A nanobody on the surface of a helix-turn-helix protein

The surface covered by this binder comprised the end of one helix, the loop after it and parts of neighbouring helices, with small nonpolar side chains set among charged ones. It belonged to a helix-turn-helix domain-containing protein from Catenibacterium, and the binder was a nanobody of 115 residues. All structures and binding outcomes here were predicted by computation, and none was measured.

Target sequence: MKDEYYKVVGTFFKEKRAVKGVSVNDSAVAVDHAKTWYYDVETGRCRIFLKDTIALCKYFNTDLNELQEYLNNHYYNKK

Starting nanobody: QVQLQESGGGLVQPGGSLRLSCAASGSTYKIIFEGWYRQPPGKQREWVATIFKDGDEAYADSVKGRFAISRDNAKNTVYLQMNDLKPEDTAVYYCNANVEDDTSWGQGTQVTVSS

Predicted complex (target, then binder):
Amino acid sequence: MKDEYYKVVGTFFKEKRAVKGVSVNDSAVAVDHAKTWYYDVETGRCRIFLKDTIALCKYFNTDLNELQEYLNNHYYNKK
Amino acid sequence: QVQLQESGGGLVQPGGSLRLSCAASGSTYKIIFEGWYRQPPGKQREWVATIFKDGDEAYADSVKGRFAISRDNAKNTVYLQMNDLKPEDTAVYYCNANVEDDTSWGQGTQVTVSS
């Protein structure tokens, strides 16, 4: 149920949303989803698909390389 | 539904310090995170720092080690302590509160760093 991998992914997007200064609703609309879906993504309740991950990366002006580096630091290389 | 009021801006010499305050009112329980943004003269607004509901903090690279964000939950107020100020920190500073459906912005407070 609580999937640490997807919680780390969700936190990455939450931080990017803070940088961009937009709401949950704005982010959901940008990738053609409901705001409840986007909130579930940020909290790790959603196992986000690759298509949506790429769309969010584009929206937040980031990329899969930054996401992988974030995962390396916060999931794979636990300290 | 959330209203924000910034204060604490002013004119300061390089190397000086200022503390900005952002008082929130209204439906403050809906806030997911709060942050500071700034708009330098002739430039786009840029992110400075964020404090999340769980207390985690994030900073833009250009201000790390010099600025500190904090929150007083009893006063519904977020602070930005700015130390070792530089001319490039000159900007209008805006407070933002992020809620699910929208974001709330303050009116801005001018910070000018000039020798």

Residues are numbered sequentially along each chain, not by an antibody scheme. At the start, binder F33 in CDR1 and T50 and F52 in CDR2 gathered around target A18. In the binder's framework, Y37 hydrogen-bonded to the backbone of target A18 and W47 lay against target V19, while CDR3 ran along target V22 to N25. Each trial was made on the best design so far and compared with it.

1. The first trial was F33->L + F52->V + E100->N. F33 had rested on target R17 and A18, and F52 on target K14, E15 and A18. E100, in CDR3, had formed backbone hydrogen bonds with target V24 and N25 and a salt bridge with target K35. If these changes were made, the prediction ran, binding would be severely compromised. No reliable pose emerged, perhaps because both rings and a charge pair were removed at once.

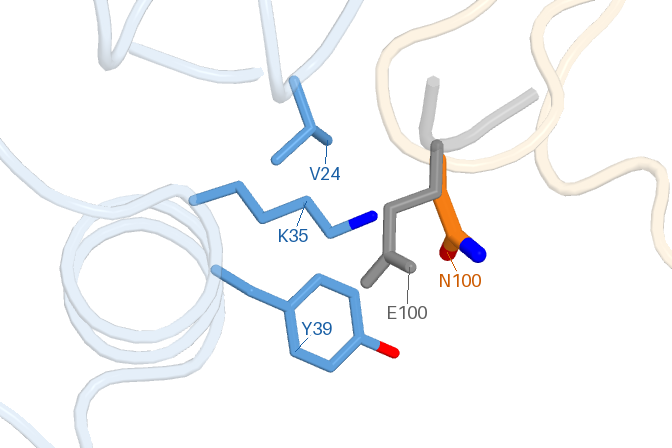
E100->N is overlaid on the earlier pose, with the old side chain gray, the new one orange and target V24, K35 and Y39 blue. Only one of the repeated predictions is pictured each time, with dashes for its possible hydrogen bonds; only those that persist from model to model count as bonds in the text.

2. F33->L + N98->R + V99->E joined the same CDR1 change to changes in CDR3. N98 had hydrogen-bonded to target R17 and the backbone of target V22, while V99 had grazed target S23 and V24. The computed annotation was strongly affinity-reducing. The binder could not be placed with confidence. Repulsion between the new arginine and target R17 was one plausible cause.

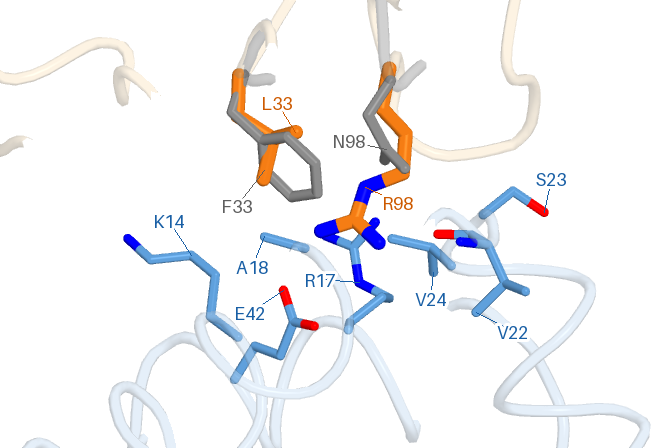
N98->R and F33->L are overlaid on the earlier pose near target R17, A18 and V22.

3. E34->M altered a CDR1 residue that had no steady contact with the target. Scoring suggested essentially unchanged predicted binding, and the starting design was retained. Methionine found no lasting partner either, although binder F33 now also reached target K14. The position probably mattered little to recognition.

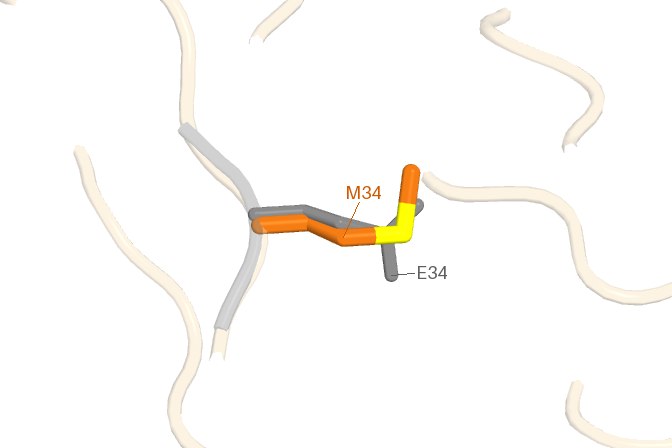
E34->M is shown, with no target residue near enough to draw.

4. Next came I32->W + E100->M + T103->Q. I32, in CDR1, had brushed target R17 and V24; E100 had paired with target K35; and T103, in CDR3, had lain on target V22 and S23. With these changes, binding was expected to be badly compromised. No dependable pose was found. The bulky tryptophan may have crowded the interface, but its effect could not be separated from the others.

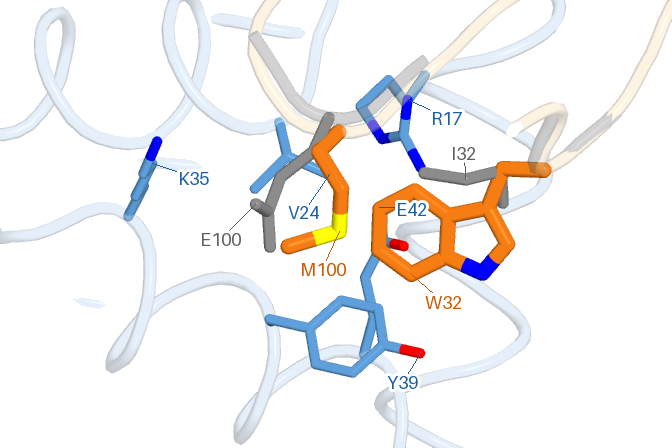
E100->M and I32->W are overlaid on the earlier pose near target R17, V24 and K35.

5. F52->R + E100->L + T103->H replaced the ring over target K14, E15 and A18, the acid beside target K35 and the threonine on the target loop. The set was annotated as sharply reducing predicted affinity. The pose was too uncertain to read. Arginine might have paired with target E15, but it was probably a poor substitute for a ring beside the positive K14.

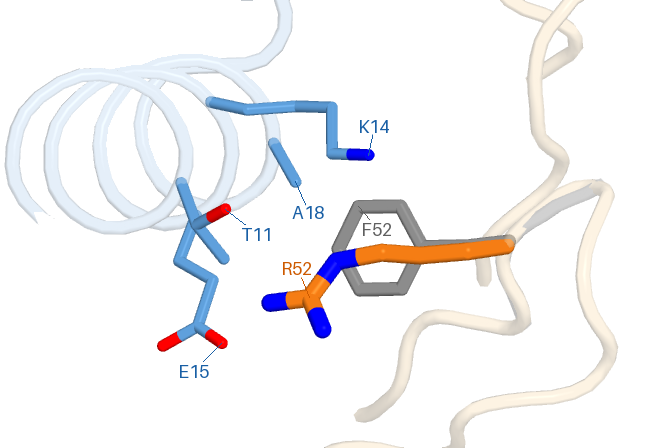
F52->R is overlaid on the earlier pose near target K14, E15 and A18.

6. In F33->Y + T50->I + D101->E, the first two positions had both touched target A18, and D101, in CDR3, had formed a salt bridge with target K35. Scoring suggested far poorer predicted binding. No trustworthy contacts could be assigned. Each change enlarged a side chain, so a close fit may have been disturbed.

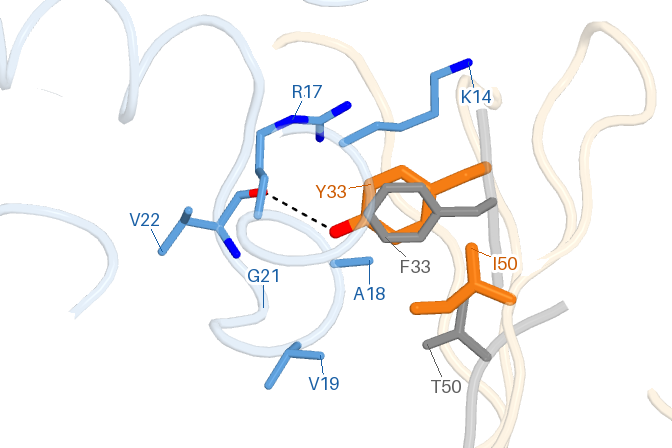
F33->Y and T50->I appear with target R17, A18 and V19.

7. I32->S + N98->D + D101->L changed the isoleucine near target R17 and V24, the amide bonded to target R17 and the acid paired with target K35. The prediction was that binding would be improved, and this became the best design so far. The pose shifted. D98 formed a salt bridge with target R17, despite lying near the like charge of target E42; L101 settled against target K35 and Y39; and S32 grazed target K14. Binder F33 took over from F52 in packing against target K14. The new charge pair and added nonpolar contact probably helped, though neither was tested alone.

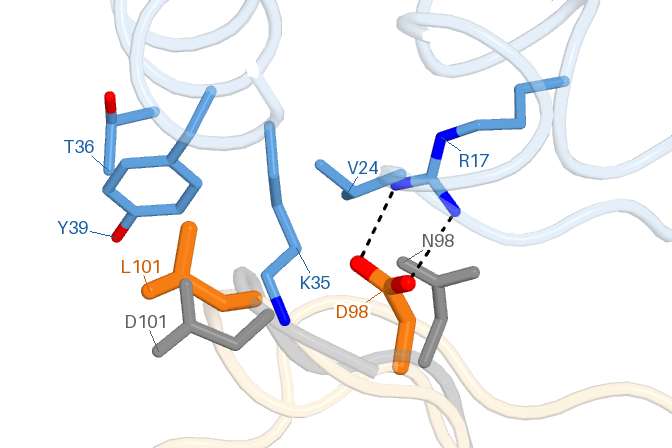
D101->L and N98->D appear with target R17, K35 and Y39, the old binder overlaid on the new pose.

8. F52->Y + V99->D + T103->S was applied to that design. F52 had covered target E15 and A18, V99 had lacked a steady partner, and T103 had only skimmed target R17 and S23. The predicted annotation was strongly affinity-reducing. Without a reliable pose, contacts offered no explanation, although a further acid between binder D98 and E100 might have unsettled CDR3.

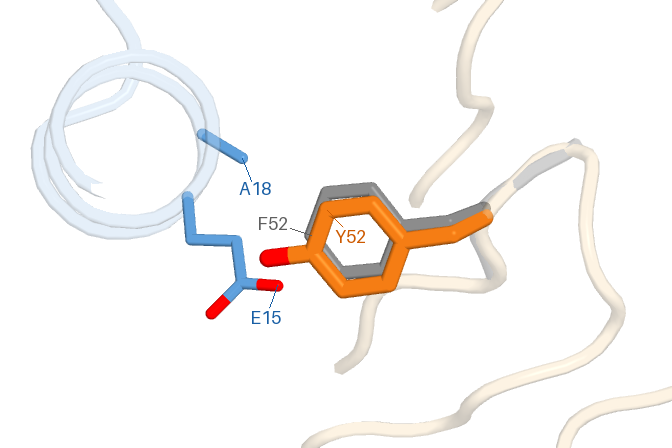
F52->Y is overlaid on the earlier pose near target E15 and A18.

9. F33->Y + D98->S + L101->G altered the ring on target K14, R17 and A18, the partner of target R17 and the leucine on target K35 and Y39. Scoring pointed to much weaker predicted binding. The complex had no well-defined arrangement. Serine could not supply the charge, nor glycine the packing, and either loss may have contributed.

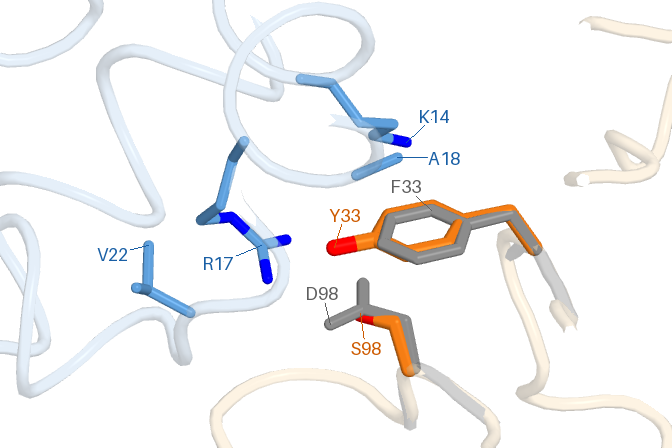
F33->Y and D98->S are overlaid on the earlier pose near target K14, R17 and A18.

10. F33->A, made alone, removed the ring that had spanned target K14, R17 and A18. If it were made, modelled binding would be greatly compromised. Alanine kept no steady contact with the target. Binder F52 moved from target A18 to K14, and binder W47 reached target A18. The phenyl ring appeared to provide a cover for the target helix that its neighbours could not replace.

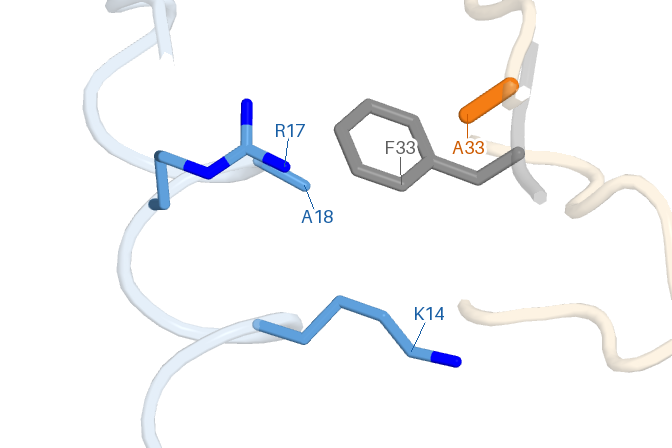
F33->A appears with target K14, R17 and A18.

11. F33->L + L101->E + T103->Q changed that same ring, the leucine against target K35 and Y39, and the threonine lightly touching target R17 and S23. The annotation was a large loss of predicted affinity. No convincing pose remained. Leucine probably covered the helix less well than phenylalanine, and glutamate may have been a poor partner for the ring of target Y39.

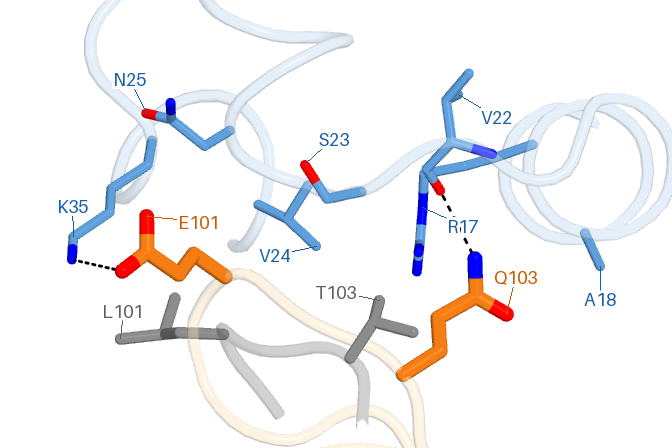
L101->E and T103->Q appear with target S23, V24, N25 and K35.

12. In F33->V + D98->T + E100->K, the old residues had met the target helix, target R17 and target Y39, respectively. Scoring suggested far poorer modelled binding. The binder's placement was unresolved. Besides losing the ring, it had become more positive opposite target R17 and K35, which was probably unfavorable.

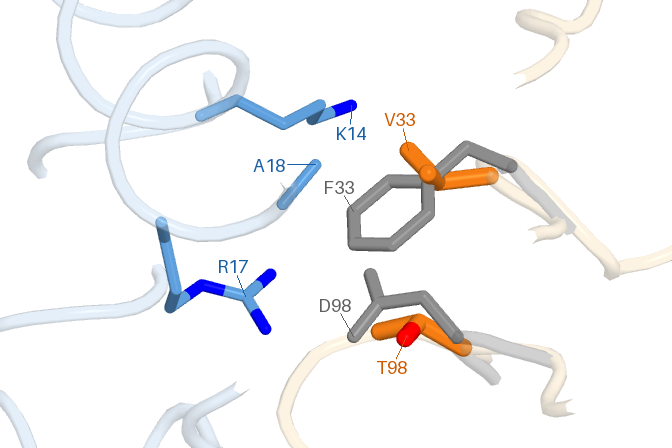
F33->V and D98->T are overlaid on the earlier pose near target K14, R17 and A18.

13. A58->K lengthened a CDR2 residue that had made no steady target contact. With this change, binding was predicted to improve, and it was carried forward. K58 only just reached target E15, too slight a contact to explain the gain by itself. Its positive charge may have eased the repulsion between target E15 and the nearby binder D56.

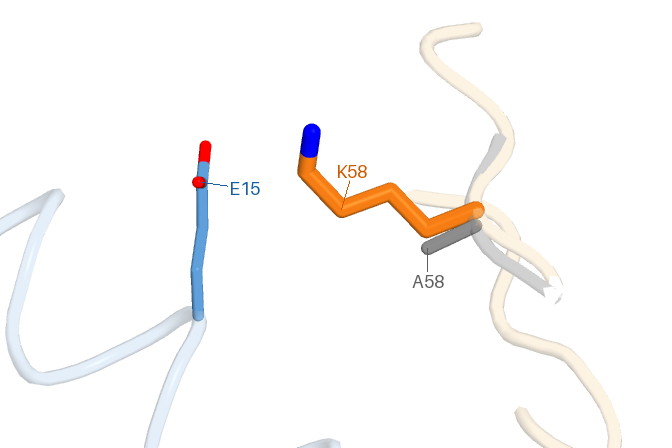
A58->K appears with target E15.

14. F33->Y + F52->V + L101->H altered both rings around target A18 and the leucine resting on target Y39. The computed annotation was heavily affinity-reducing. No pose could be trusted. Tyrosine at binder position 33 had again accompanied a large loss, hinting that its hydroxyl fitted poorly, but the other changes could also have been responsible.

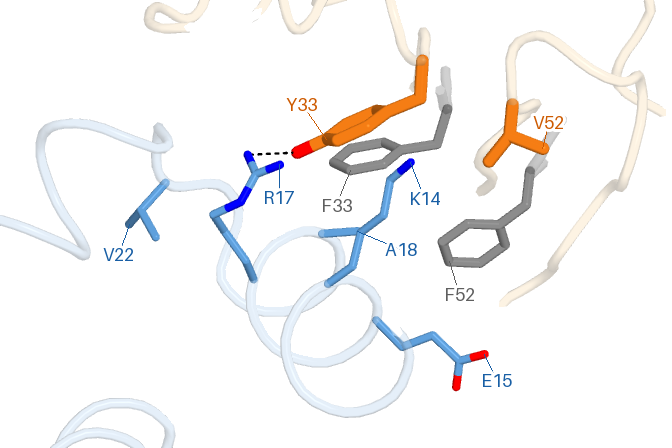
F33->Y and F52->V appear with target K14, E15, R17 and A18.

15. T50->I changed a CDR2 threonine that by now only grazed target A18. Scoring suggested about the same predicted binding, and the change was not kept. Isoleucine fitted against target A18 and V19, binder L101 reached target T36, and binder D102 paired with target K35. These added contacts brought no evident benefit. The tolerance made T50->I a less likely cause of the loss in trial 6, although the background differed.

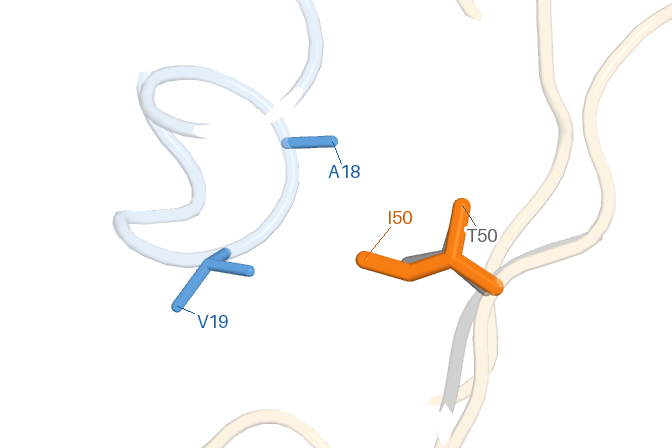
T50->I appears with target A18 and V19.

16. S32->I + K58->R + E100->D changed residues with only light contacts: S32 with target K14, K58 with target E15, and E100 with target V24 and Y39. Were these changes made, predicted binding would be compromised. R58 nevertheless formed a salt bridge with target E15, and binder L101 gained a backbone hydrogen bond to target N25, while I32 and D100 remained marginal. The contacts did not account for the decline.

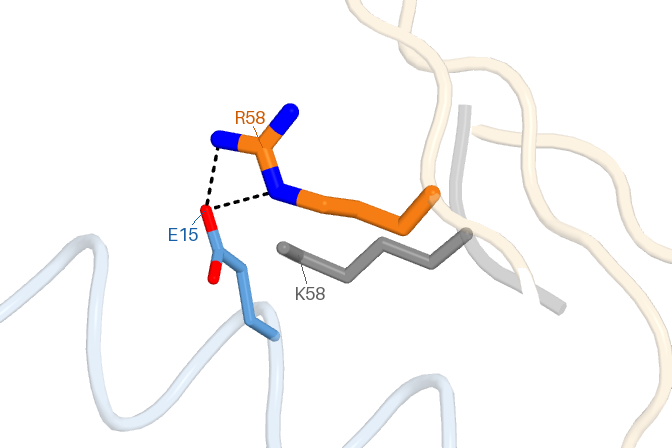
K58->R appears with target E15.

17. S32->Y + F33->I + E100->Y replaced the serine near target K14, the ring across target K14, R17 and A18, and the acid near target V24 and Y39. The predicted annotation was strongly affinity-reducing. Y32 lay against target K14 and Y39 and hydrogen-bonded to target R17 and E42, and Y100 also met target Y39. I33, however, held only target K14. The new contacts apparently could not make up for the lost packing on target R17 and A18.

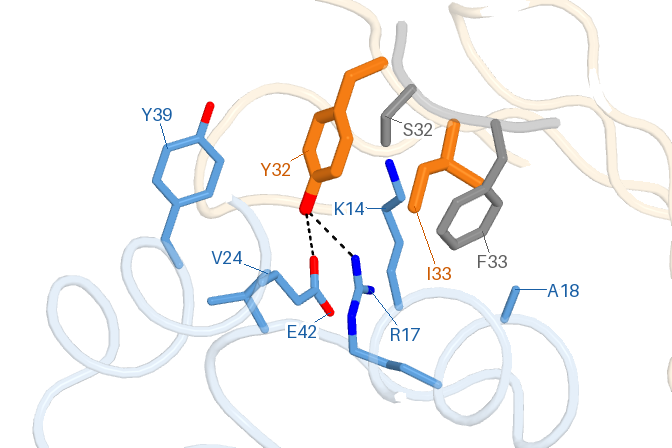
S32->Y and F33->I appear with target K14, R17, A18, Y39 and E42.

18. F52->Y + E100->G + L101->W changed the ring on target E15 and A18, the acid skimming target V24 and Y39, and the leucine on target Y39. Scoring suggested better predicted binding, and all three changes were kept. W101 spread across target V24, K35, T36 and Y39, while its backbone hydrogen-bonded to target S23, V24 and N25. Y52 rested on target E15, G100 brushed target V24, and binder W105 reached target G21. The broad indole probably filled this patch more fully, perhaps helped by glycine's flexibility, but no change was isolated.

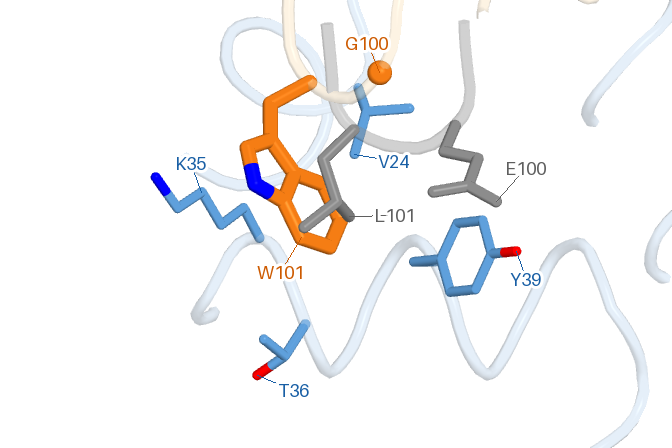
L101->W and E100->G appear with target V24, K35, T36 and Y39.

19. F33->I + Y52->R + D56->E altered the ring on target K14, R17 and A18, the tyrosine on target E15 and the CDR2 acid near that same glutamate. If these were made, binding would be severely compromised, according to the prediction. No secure pose was obtained. Loss of both rings may have outweighed any attraction between arginine and target E15, and E56 preserved the like charge.

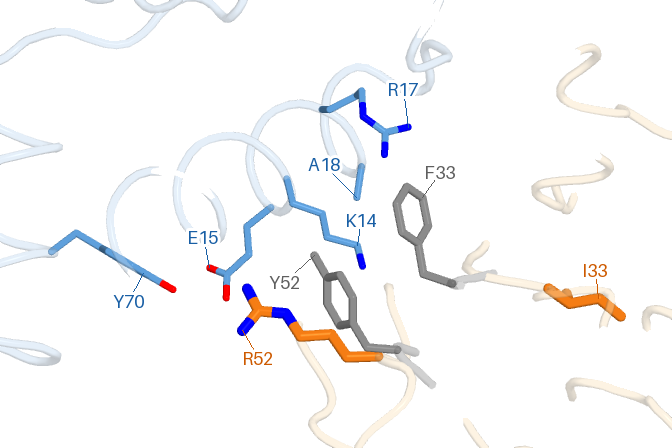
Y52->R and F33->I are overlaid on the earlier pose near target K14, E15, R17 and A18.

The best design overall came from trial 18 and carried I32->S + F52->Y + A58->K + N98->D + E100->G + D101->W. Its interface was modelled with confidence, and its predicted binding was far better than that of the start.

Final nanobody: QVQLQESGGGLVQPGGSLRLSCAASGSTYKISFEGWYRQPPGKQREWVATIYKDGDEKYADSVKGRFAISRDNAKNTVYLQMNDLKPEDTAVYYCNADVGWDTSWGQGTQVTVSS

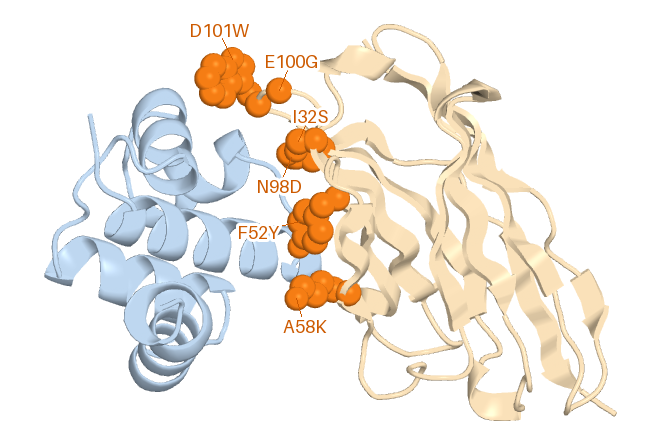
The final complex shows the target in pale blue and the binder in pale orange, with side chains that differ from the start as orange spheres.

For this target, the predictions most clearly favored phenylalanine at binder position 33, over target K14, R17 and A18. On the evidence of combined changes, they also favored aspartate at 98 opposite target R17, an aromatic ring at 52 against target E15, and a large nonpolar residue at 101 against target K35 and Y39, best of all tryptophan preceded by glycine. Lysine at binder position 58 helped on its own. Binder Y37, R45, W47 and W105, which were never varied, lined target A18 to G21, and binder T103 hydrogen-bonded to the backbone of target S23.

The predictions argued against replacing binder F33, even with tyrosine or leucine, and against removing the ring at 52 or the acid at 98, although only F33->A was tested alone. They also discouraged judging a design by its added contacts, since extra packing or a new salt bridge sometimes came with unchanged or poorer predicted binding.